Single-residue swaps in a minibinder against a colicin E3-like ribonuclease domain

The target is a colicin E3-like ribonuclease domain-containing protein from Mycobacteriales.

Target sequence: MTYTPLPRDSPFLAGLERVSRNGGPHRFRDDDYIYEYDPTHGGELEIYNRQGYHRGVANVMTGEVIKPAVKGRRIDV

Starting sequence of the 84-residue minibinder: LSAELERLLLELARILRERPDDINAYNRIMTRMRRYKMLSEDVLLRIIRDLREAAARASPESRPQIEDLIEDLEDIVKRKRRAQ

Backbone model:
């Protein structure tokens, strides 16, 4: 299992608002979705809707969705 | 409505009609459309209509993921209406 640090130069992340008030994963958002950085698997973004339900996994550099939603996966919003 | 956005809307409609179970194809098109920061209510309602038609034809395994997309877009429409 490899650790990939948060990229500094992601064009996708540059367009998002950083939400980093507490400990835990790096979190970003736009008006509609919340993105959490997962440093495993070469670095990925977990996507959640405004209610905290999982909606997929995206490439951290492009925002392209690469994996579908995982049923039951959620975060506190 | 830009020519690129109209092309993406047509491509989405085609994929939903022809391959309603191809969730990754929908998500790829939706990701490209998010570059257009404020999709109008009219555009959102077009996408929702096409997603509803796809959900009616989709497998039981795919239908919930289409319905998740619809739910998220309906929330956006509700928020736009409240802001008026």
């Amino acid at each position: 299992m490899t650790y990939t640090p948060l990229p500094r130069d992601s064009p996708f992340l540059a367009g998002l608002e950083r939400v980093s008030r507490n400990g835990g994963p790096h979190r970003f958002r736009d008006d509609d979705y919340i993105y959490e950085y997962d440093p495993t698997h070469g670095g990925e973004l977990e996507i959640y809707n405004r209610q905290g339900y999982h909606r997929g996994v995206a490439n951290v550099m492009t925002g392209e969705v690469i994996k579908p939603a995982v049923k039951g996966r959620r975060i506190d919003v | 409505l830009s020519a690129e956005l109209e092309r993406l809307l047509l491509e989405l409609a085609r994929i939903l009609r022809e391959r309603p179970d191809d969730i990754n194809a929908y998500n790829r098109i939706m990701t490209r459309m998010r570059r257009y920061k404020m999709l109008s209510e009219d555009v959102l309602l077009r996408i929702i209509r096409d997603l509803r038609e796809a959900a009616a034809r989709a497998s039981p395994e795919s239908r919930p993921q289409i319905e998740d997309l619809i739910e998220d877009l309906e929330d956006i429409v509700k928020r736009k209406r409240r802001a008026q």

All structures here are computed, and each effect on binding reflects a model's assessment of the predicted interface, not a measurement.

The first mutant, p.Asp72Glu in binder helix 4, is predicted to impair binding severely. In the starting design, Asp72 forms a salt bridge with target Arg55 and hydrogen bonds with target Tyr33 and Asn49. With glutamate, the binder cannot be placed reliably. The charge is unchanged, which suggests that the site is sensitive to side-chain length.

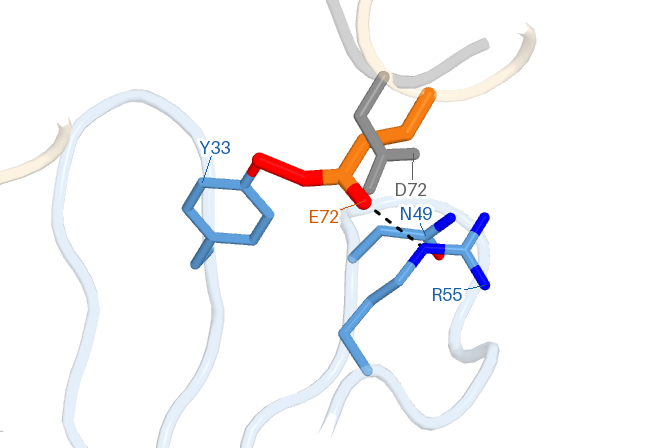
The p.Asp72Glu swap, with the old side chain in gray, the new one in orange, and target Tyr33, Asn49 and Arg55 in blue. In every panel, a dashed line is a polar contact in that particular model; only those that persist from model to model count as bonds in the text.

With p.Arg79Asp, further along helix 4, predicted binding is weaker than in the starting design. Arg79 pairs with target Asp32 and hydrogen bonds to the backbone of target Asp31, although it lies against the like-charged target Arg50. Aspartate pairs with Arg50 instead, but the binder shifts and its Ile76 leaves Asp32. The new salt bridge apparently does not repay these losses.

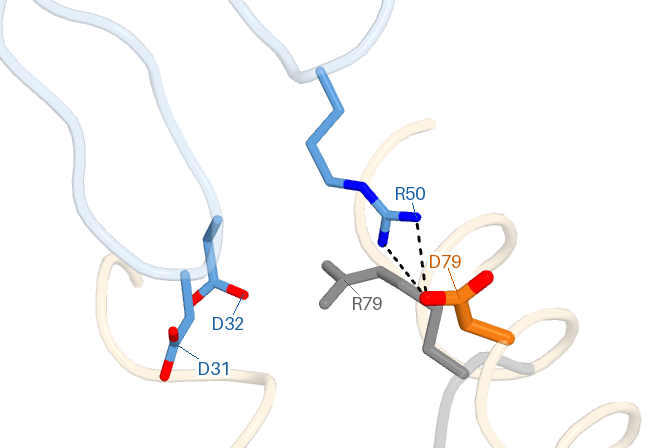
The p.Arg79Asp swap beside target Asp31, Asp32 and Arg50.

The helix 4 swap p.Asp68Gln is also predicted to impair binding. Aspartate rests against target Arg55 and forms a salt bridge with it, whereas neutral glutamine keeps only the packing. Binder Asp75 also loses its bridge to target Arg50. Negative charge therefore seems useful at position 68.

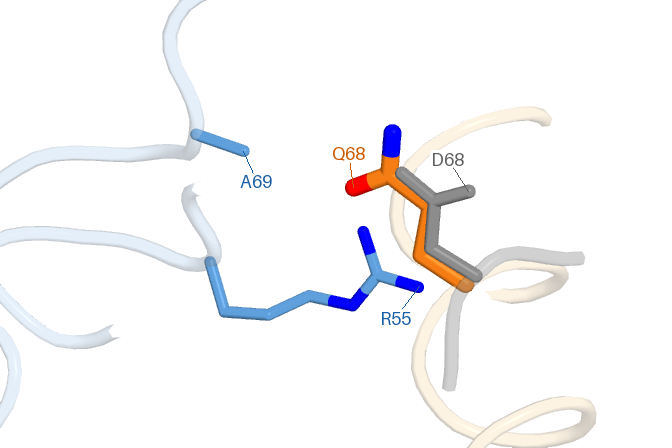
The p.Asp68Gln swap with target Arg55 and Ala69.

In binder helix 2, p.Thr31Ala weakens predicted binding. Threonine only grazes target Gly63, Glu64 and Val65, and alanine retains just a faint contact with Gly63. Such marginal contacts offer little explanation for the result.

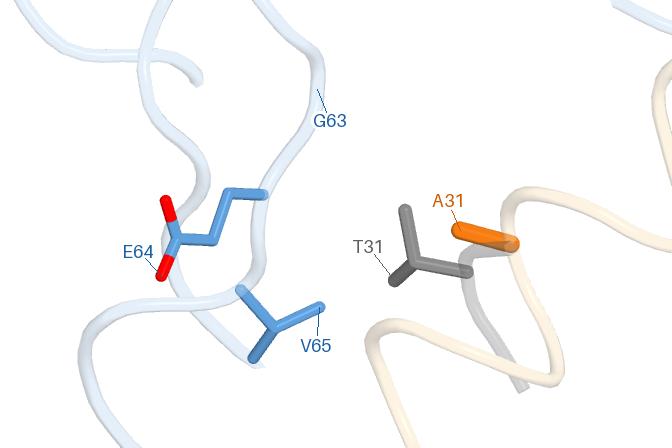
The p.Thr31Ala swap near target Gly63, Glu64 and Val65.

The p.Arg79Met mutant is predicted to bind more weakly than the starting design. Methionine is long and flexible but uncharged, and it merely brushes target Asp32 and Arg50, with neither arginine's salt bridge nor its backbone hydrogen bond. The binder moves, again drawing its Ile76 away from Asp32.

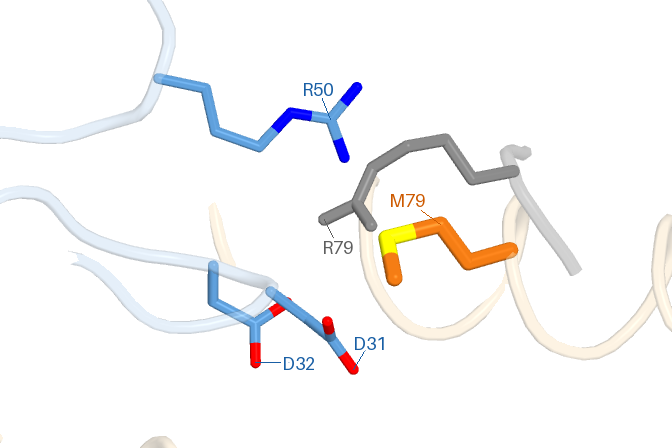
The p.Arg79Met swap with target Asp31, Asp32 and Arg50.

An aromatic swap at the same position, p.Arg79Tyr, is predicted to impair binding. Tyrosine finds no stable partner on the target, and the binder shifts and loses the same Ile76 contact. Together, the aspartate, methionine and tyrosine mutants suggest that arginine's hold on the acidic target loop outweighs any repulsion from target Arg50.

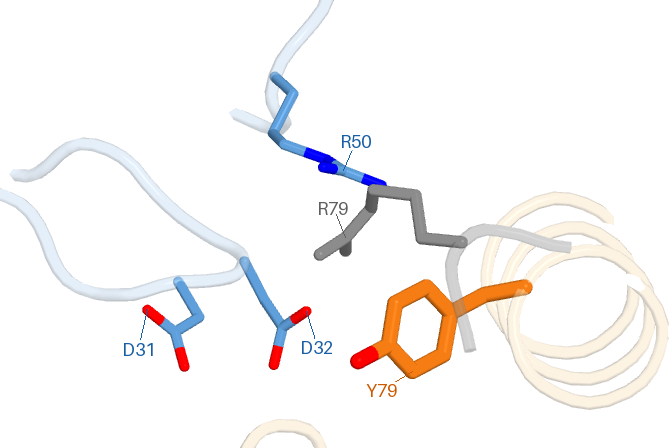
The p.Arg79Tyr swap alongside target Asp31, Asp32 and Arg50.

Predicted binding is weaker with p.Arg28Gly in helix 2. Arginine lies against target Glu64, while glycine has no side chain and makes no lasting contact. Glycine also tends to destabilize helices, so the cost could arise at the interface, within the binder, or both.

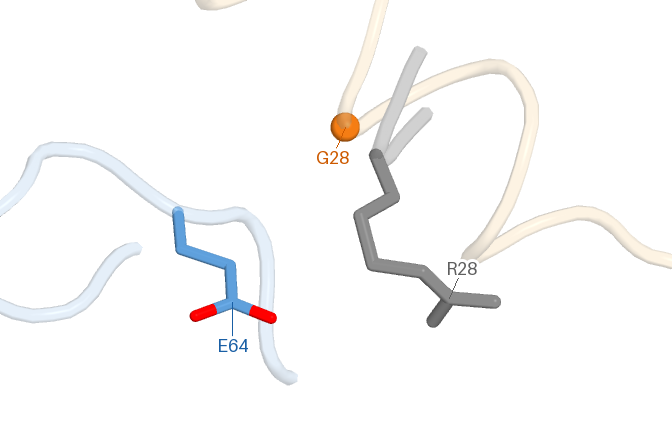
The p.Arg28Gly swap and target Glu64.

The p.Thr31Val swap is predicted to impair binding. Valine resembles threonine in shape, with a methyl in place of the hydroxyl, and it sits more firmly against target Gly63. However, the distant bridge between binder Asp75 and target Arg50 disappears. Since alanine also fares worse, the hydroxyl may matter, though the local contacts do not show why.

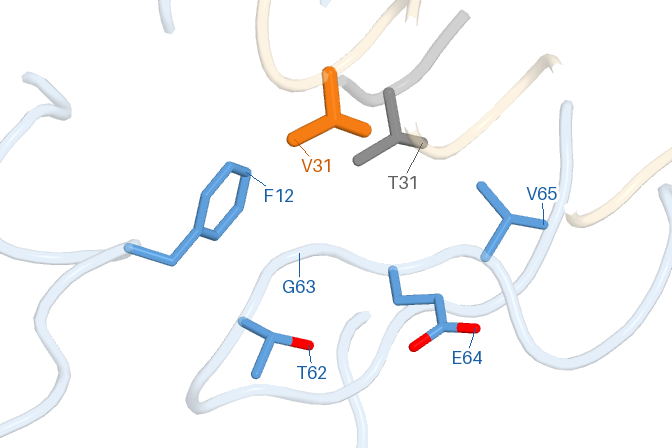
The p.Thr31Val swap among target Phe12, Thr62, Gly63, Glu64 and Val65.

A charge reversal in helix 4, p.Glu71Arg, makes predicted binding far weaker. Glu71 forms a salt bridge with target Arg55, as do binder Asp68 and Asp72. The mutant yields no dependable arrangement of the complex, plausibly because an attraction to Arg55 becomes a repulsion. The starting design remains the best design so far.

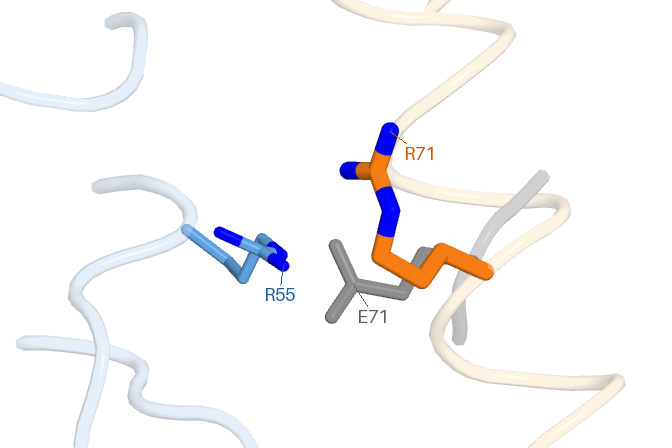
The p.Glu71Arg swap and target Arg55.

The helix 4 swap p.Gln65Leu is predicted to improve binding. Glutamine only skims target Pro68 and Ala69, whereas leucine settles against both, probably because it suits their nonpolar surface. The binder repositions, bringing its Ile23 and Tyr26 onto target Pro68 and its Met30 onto target Arg55. In exchange, binder Arg28, Asp72 and Asp75 lose their respective links to target Glu64, Asn49 and Arg50. This mutant becomes the best design so far, and Leu65 is carried forward.

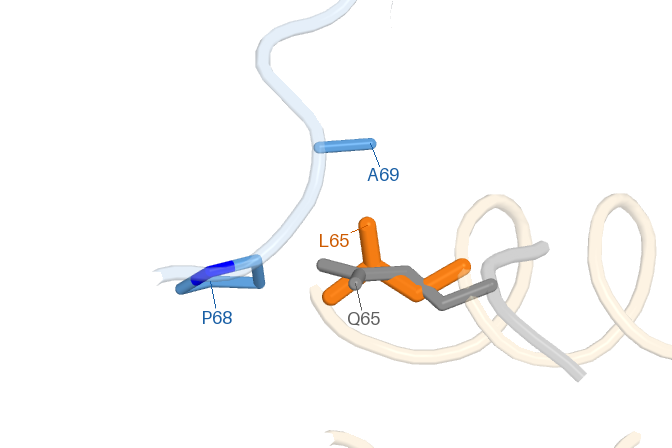
The p.Gln65Leu swap beside target Pro68 and Ala69.

On this new background, p.Asp72Ala is predicted to impair binding greatly. Alanine cannot supply aspartate's hydrogen bond to target Tyr33 or its salt bridge with target Arg55, and it ends up against target Asp32 as the binder shifts. New contacts appear, including a bridge from binder Lys37 to Asp32, but binder Tyr26 leaves target Pro68. Asp72 seems to help fix the binder's orientation.

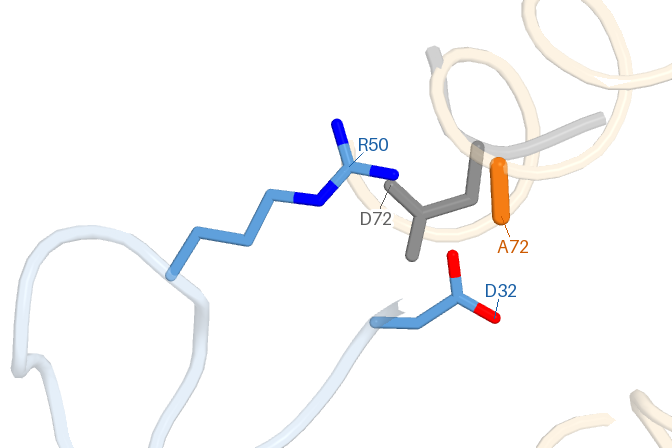
The p.Asp72Ala swap with target Asp32 and Arg50, the previous binder superimposed on the new pose.

With p.Thr31Ile, predicted binding is much weaker than in the best design so far. On the Leu65 background, Thr31 hydrogen bonds to the backbone of target Val65. Isoleucine lacks the hydroxyl and hardly reaches target Gly63, while binder Ile23, Tyr26 and Met30 lose their packing against target Pro68 or Arg55. A preference for a small, hydroxyl-bearing residue would fit alanine, valine and isoleucine alike.

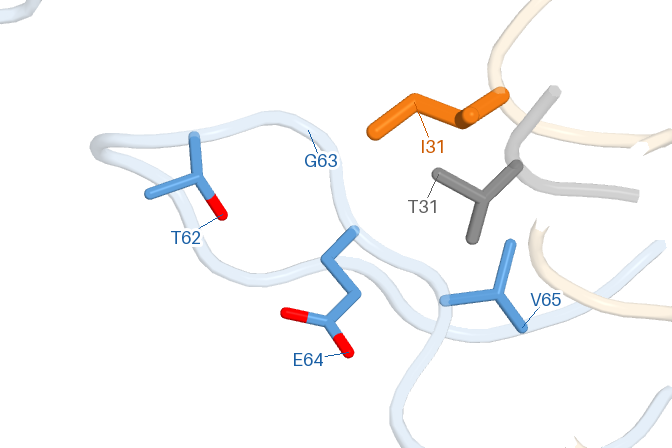
The p.Thr31Ile swap near target Thr62, Gly63, Glu64 and Val65.

The helix 2 swap p.Tyr26Phe sharply weakens predicted binding. Tyrosine hydrogen bonds to the backbone of target Arg55 and leans on target Pro68. Phenylalanine keeps the ring yet holds no consistent contact, and binder Met30 also parts from Arg55. The hydroxyl may be what tethers the ring in place.

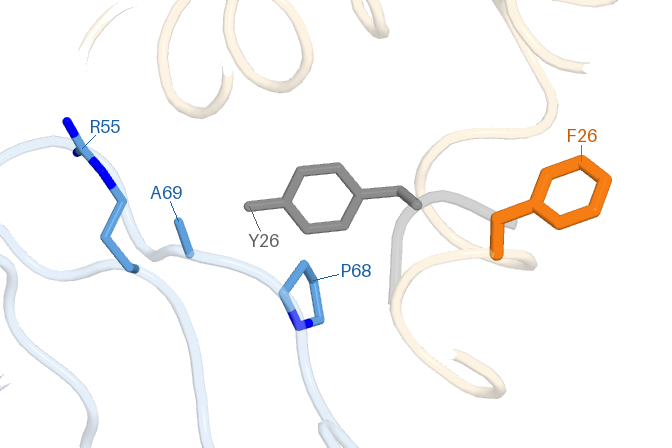
The p.Tyr26Phe swap with target Arg55, Pro68 and Ala69.

Predicted binding is far weaker for the p.Asp72Pro mutant. Like alanine, proline gives up target Tyr33 and Arg55 and meets target Asp32 in a displaced pose. Binder Arg34 also loses its contacts with target Tyr33, Tyr35 and Gly63. Proline may distort helix 4, but the simplest reading of all three replacements is that position 72 needs a carboxylate at aspartate's reach.

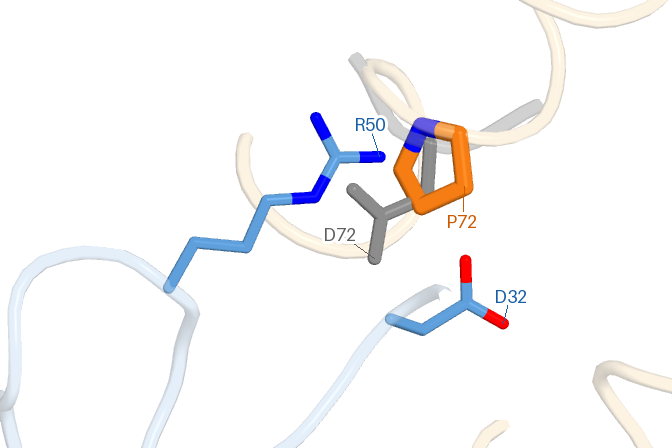
The p.Asp72Pro swap with target Asp32 and Arg50, the previous binder superimposed on the new pose.

In helix 2, p.Asn27Met is predicted to improve binding greatly. Asparagine contacts only target Val65, while methionine extends along target Val65, Ile66 and Lys67. Its longer, nonpolar side chain probably covers this largely aliphatic stretch better. Nearby, binder Arg34 trades its contacts with target Tyr33, Tyr35 and Gly63 for a salt bridge with target Asp30, and binder Lys37 pairs with target Asp32, changes that may also contribute. The mutant carrying both Met27 and Leu65 is now the best design so far.

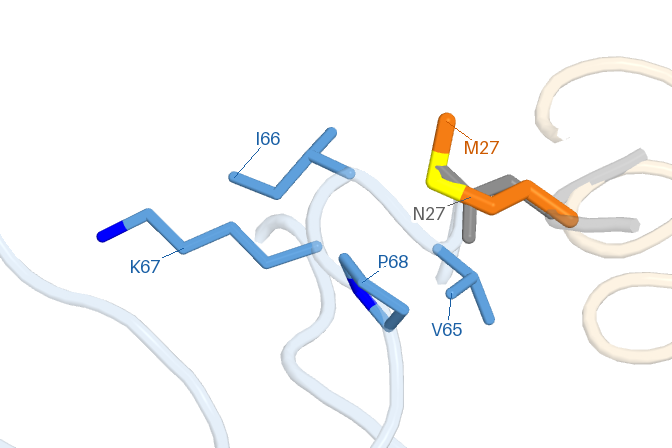
The p.Asn27Met swap alongside target Val65, Ile66, Lys67 and Pro68.

Repeated on this background, p.Tyr26Phe again makes predicted binding much weaker. The hydrogen bond to the target Arg55 backbone and the contact with target Pro68 both vanish, and the binder shifts. Despite some new packing elsewhere, binder Ile23 leaves Pro68 and binder Met27 leaves target Ile66 and Lys67. Methionine's extended contact thus appears to depend on the tyrosine hydroxyl.

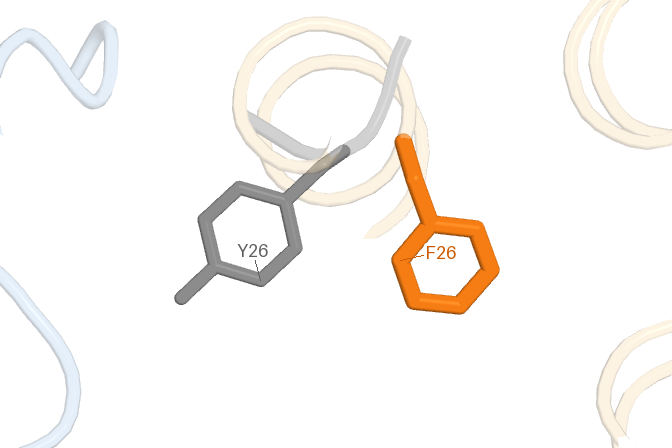
The p.Tyr26Phe swap, with the previous binder superimposed on the new pose.

A polar alternative, p.Tyr26Gln, is predicted to impair binding severely. Glutamine can form hydrogen bonds, but it makes no sustained contact here, perhaps because it is shorter and more flexible than tyrosine. Binder Met30 and Met33 find new partners, while binder Ile23 loses target Pro68 and binder Met27 loses target Val65 and Ile66. Position 26 seems to need the ring and the hydroxyl together.

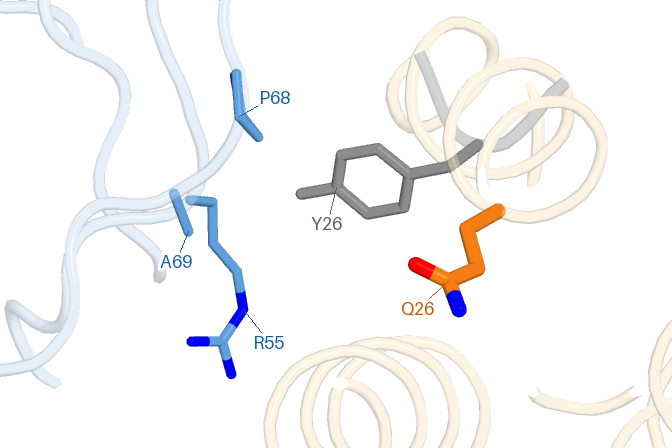
The p.Tyr26Gln swap with target Arg55, Pro68 and Ala69.

With p.Lys37Ala in helix 2, predicted binding is far weaker than in the best design so far. Lysine's salt bridge with target Asp32 gives way to a glancing contact. Binder Asp72 regains its hydrogen bond to target Asn49, but binder Tyr26 loses its bond to the target Arg55 backbone. The bridge may therefore help seat helix 2 as a whole.

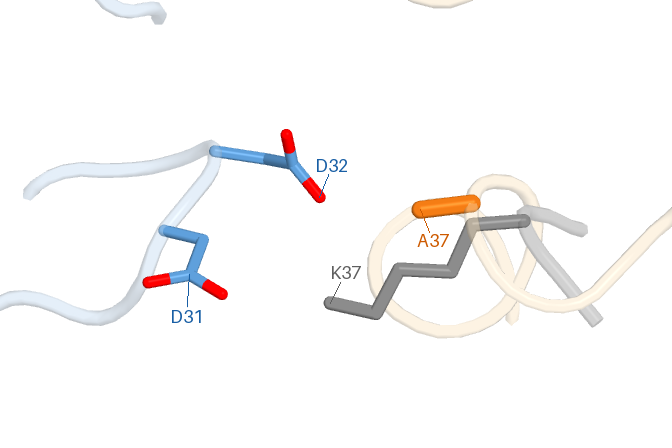
The p.Lys37Ala swap beside target Asp31 and Asp32.

The best design overall carries p.Asn27Met and p.Gln65Leu. Its interface is modelled with confidence, and its predicted binding is far stronger than that of the starting design.

Final sequence: LSAELERLLLELARILRERPDDINAYMRIMTRMRRYKMLSEDVLLRIIRDLREAAARASPESRPLIEDLIEDLEDIVKRKRRAQ

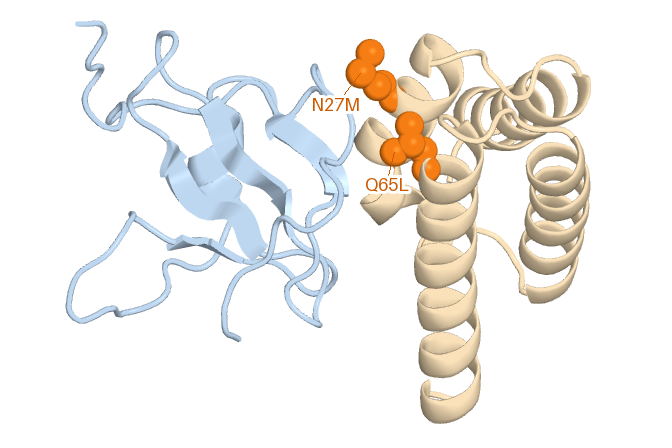
The whole final complex, with the target in pale blue, the binder in pale orange, and the side chains that differ from the start as orange spheres.

The predictions favor a binder that lays nonpolar side chains along the target loop from Val65 to Ala69, with methionine at binder position 27 and leucine at 65. They also favor hydrogen bonds to the target backbone, from binder Tyr26 to target Arg55 and from binder Thr31 to target Val65. Binder Ile23, Met30, Met33 and Arg34 add further contacts, although no swap tests them directly.

The favored charges complement those of the target. Binder Asp68, Glu71 and Asp72 gather around target Arg55, with aspartate specifically preferred at 72, while binder Lys37 and Arg79 pair with target Asp32. The predictions argue against neutralizing or reversing these charges, lengthening Asp72, or removing the hydroxyl at binder position 26 or 31, and, at least in the starting design, against glycine at 28. Even seemingly conservative swaps, such as aspartate to glutamate or tyrosine to phenylalanine, can carry a large predicted cost against this target.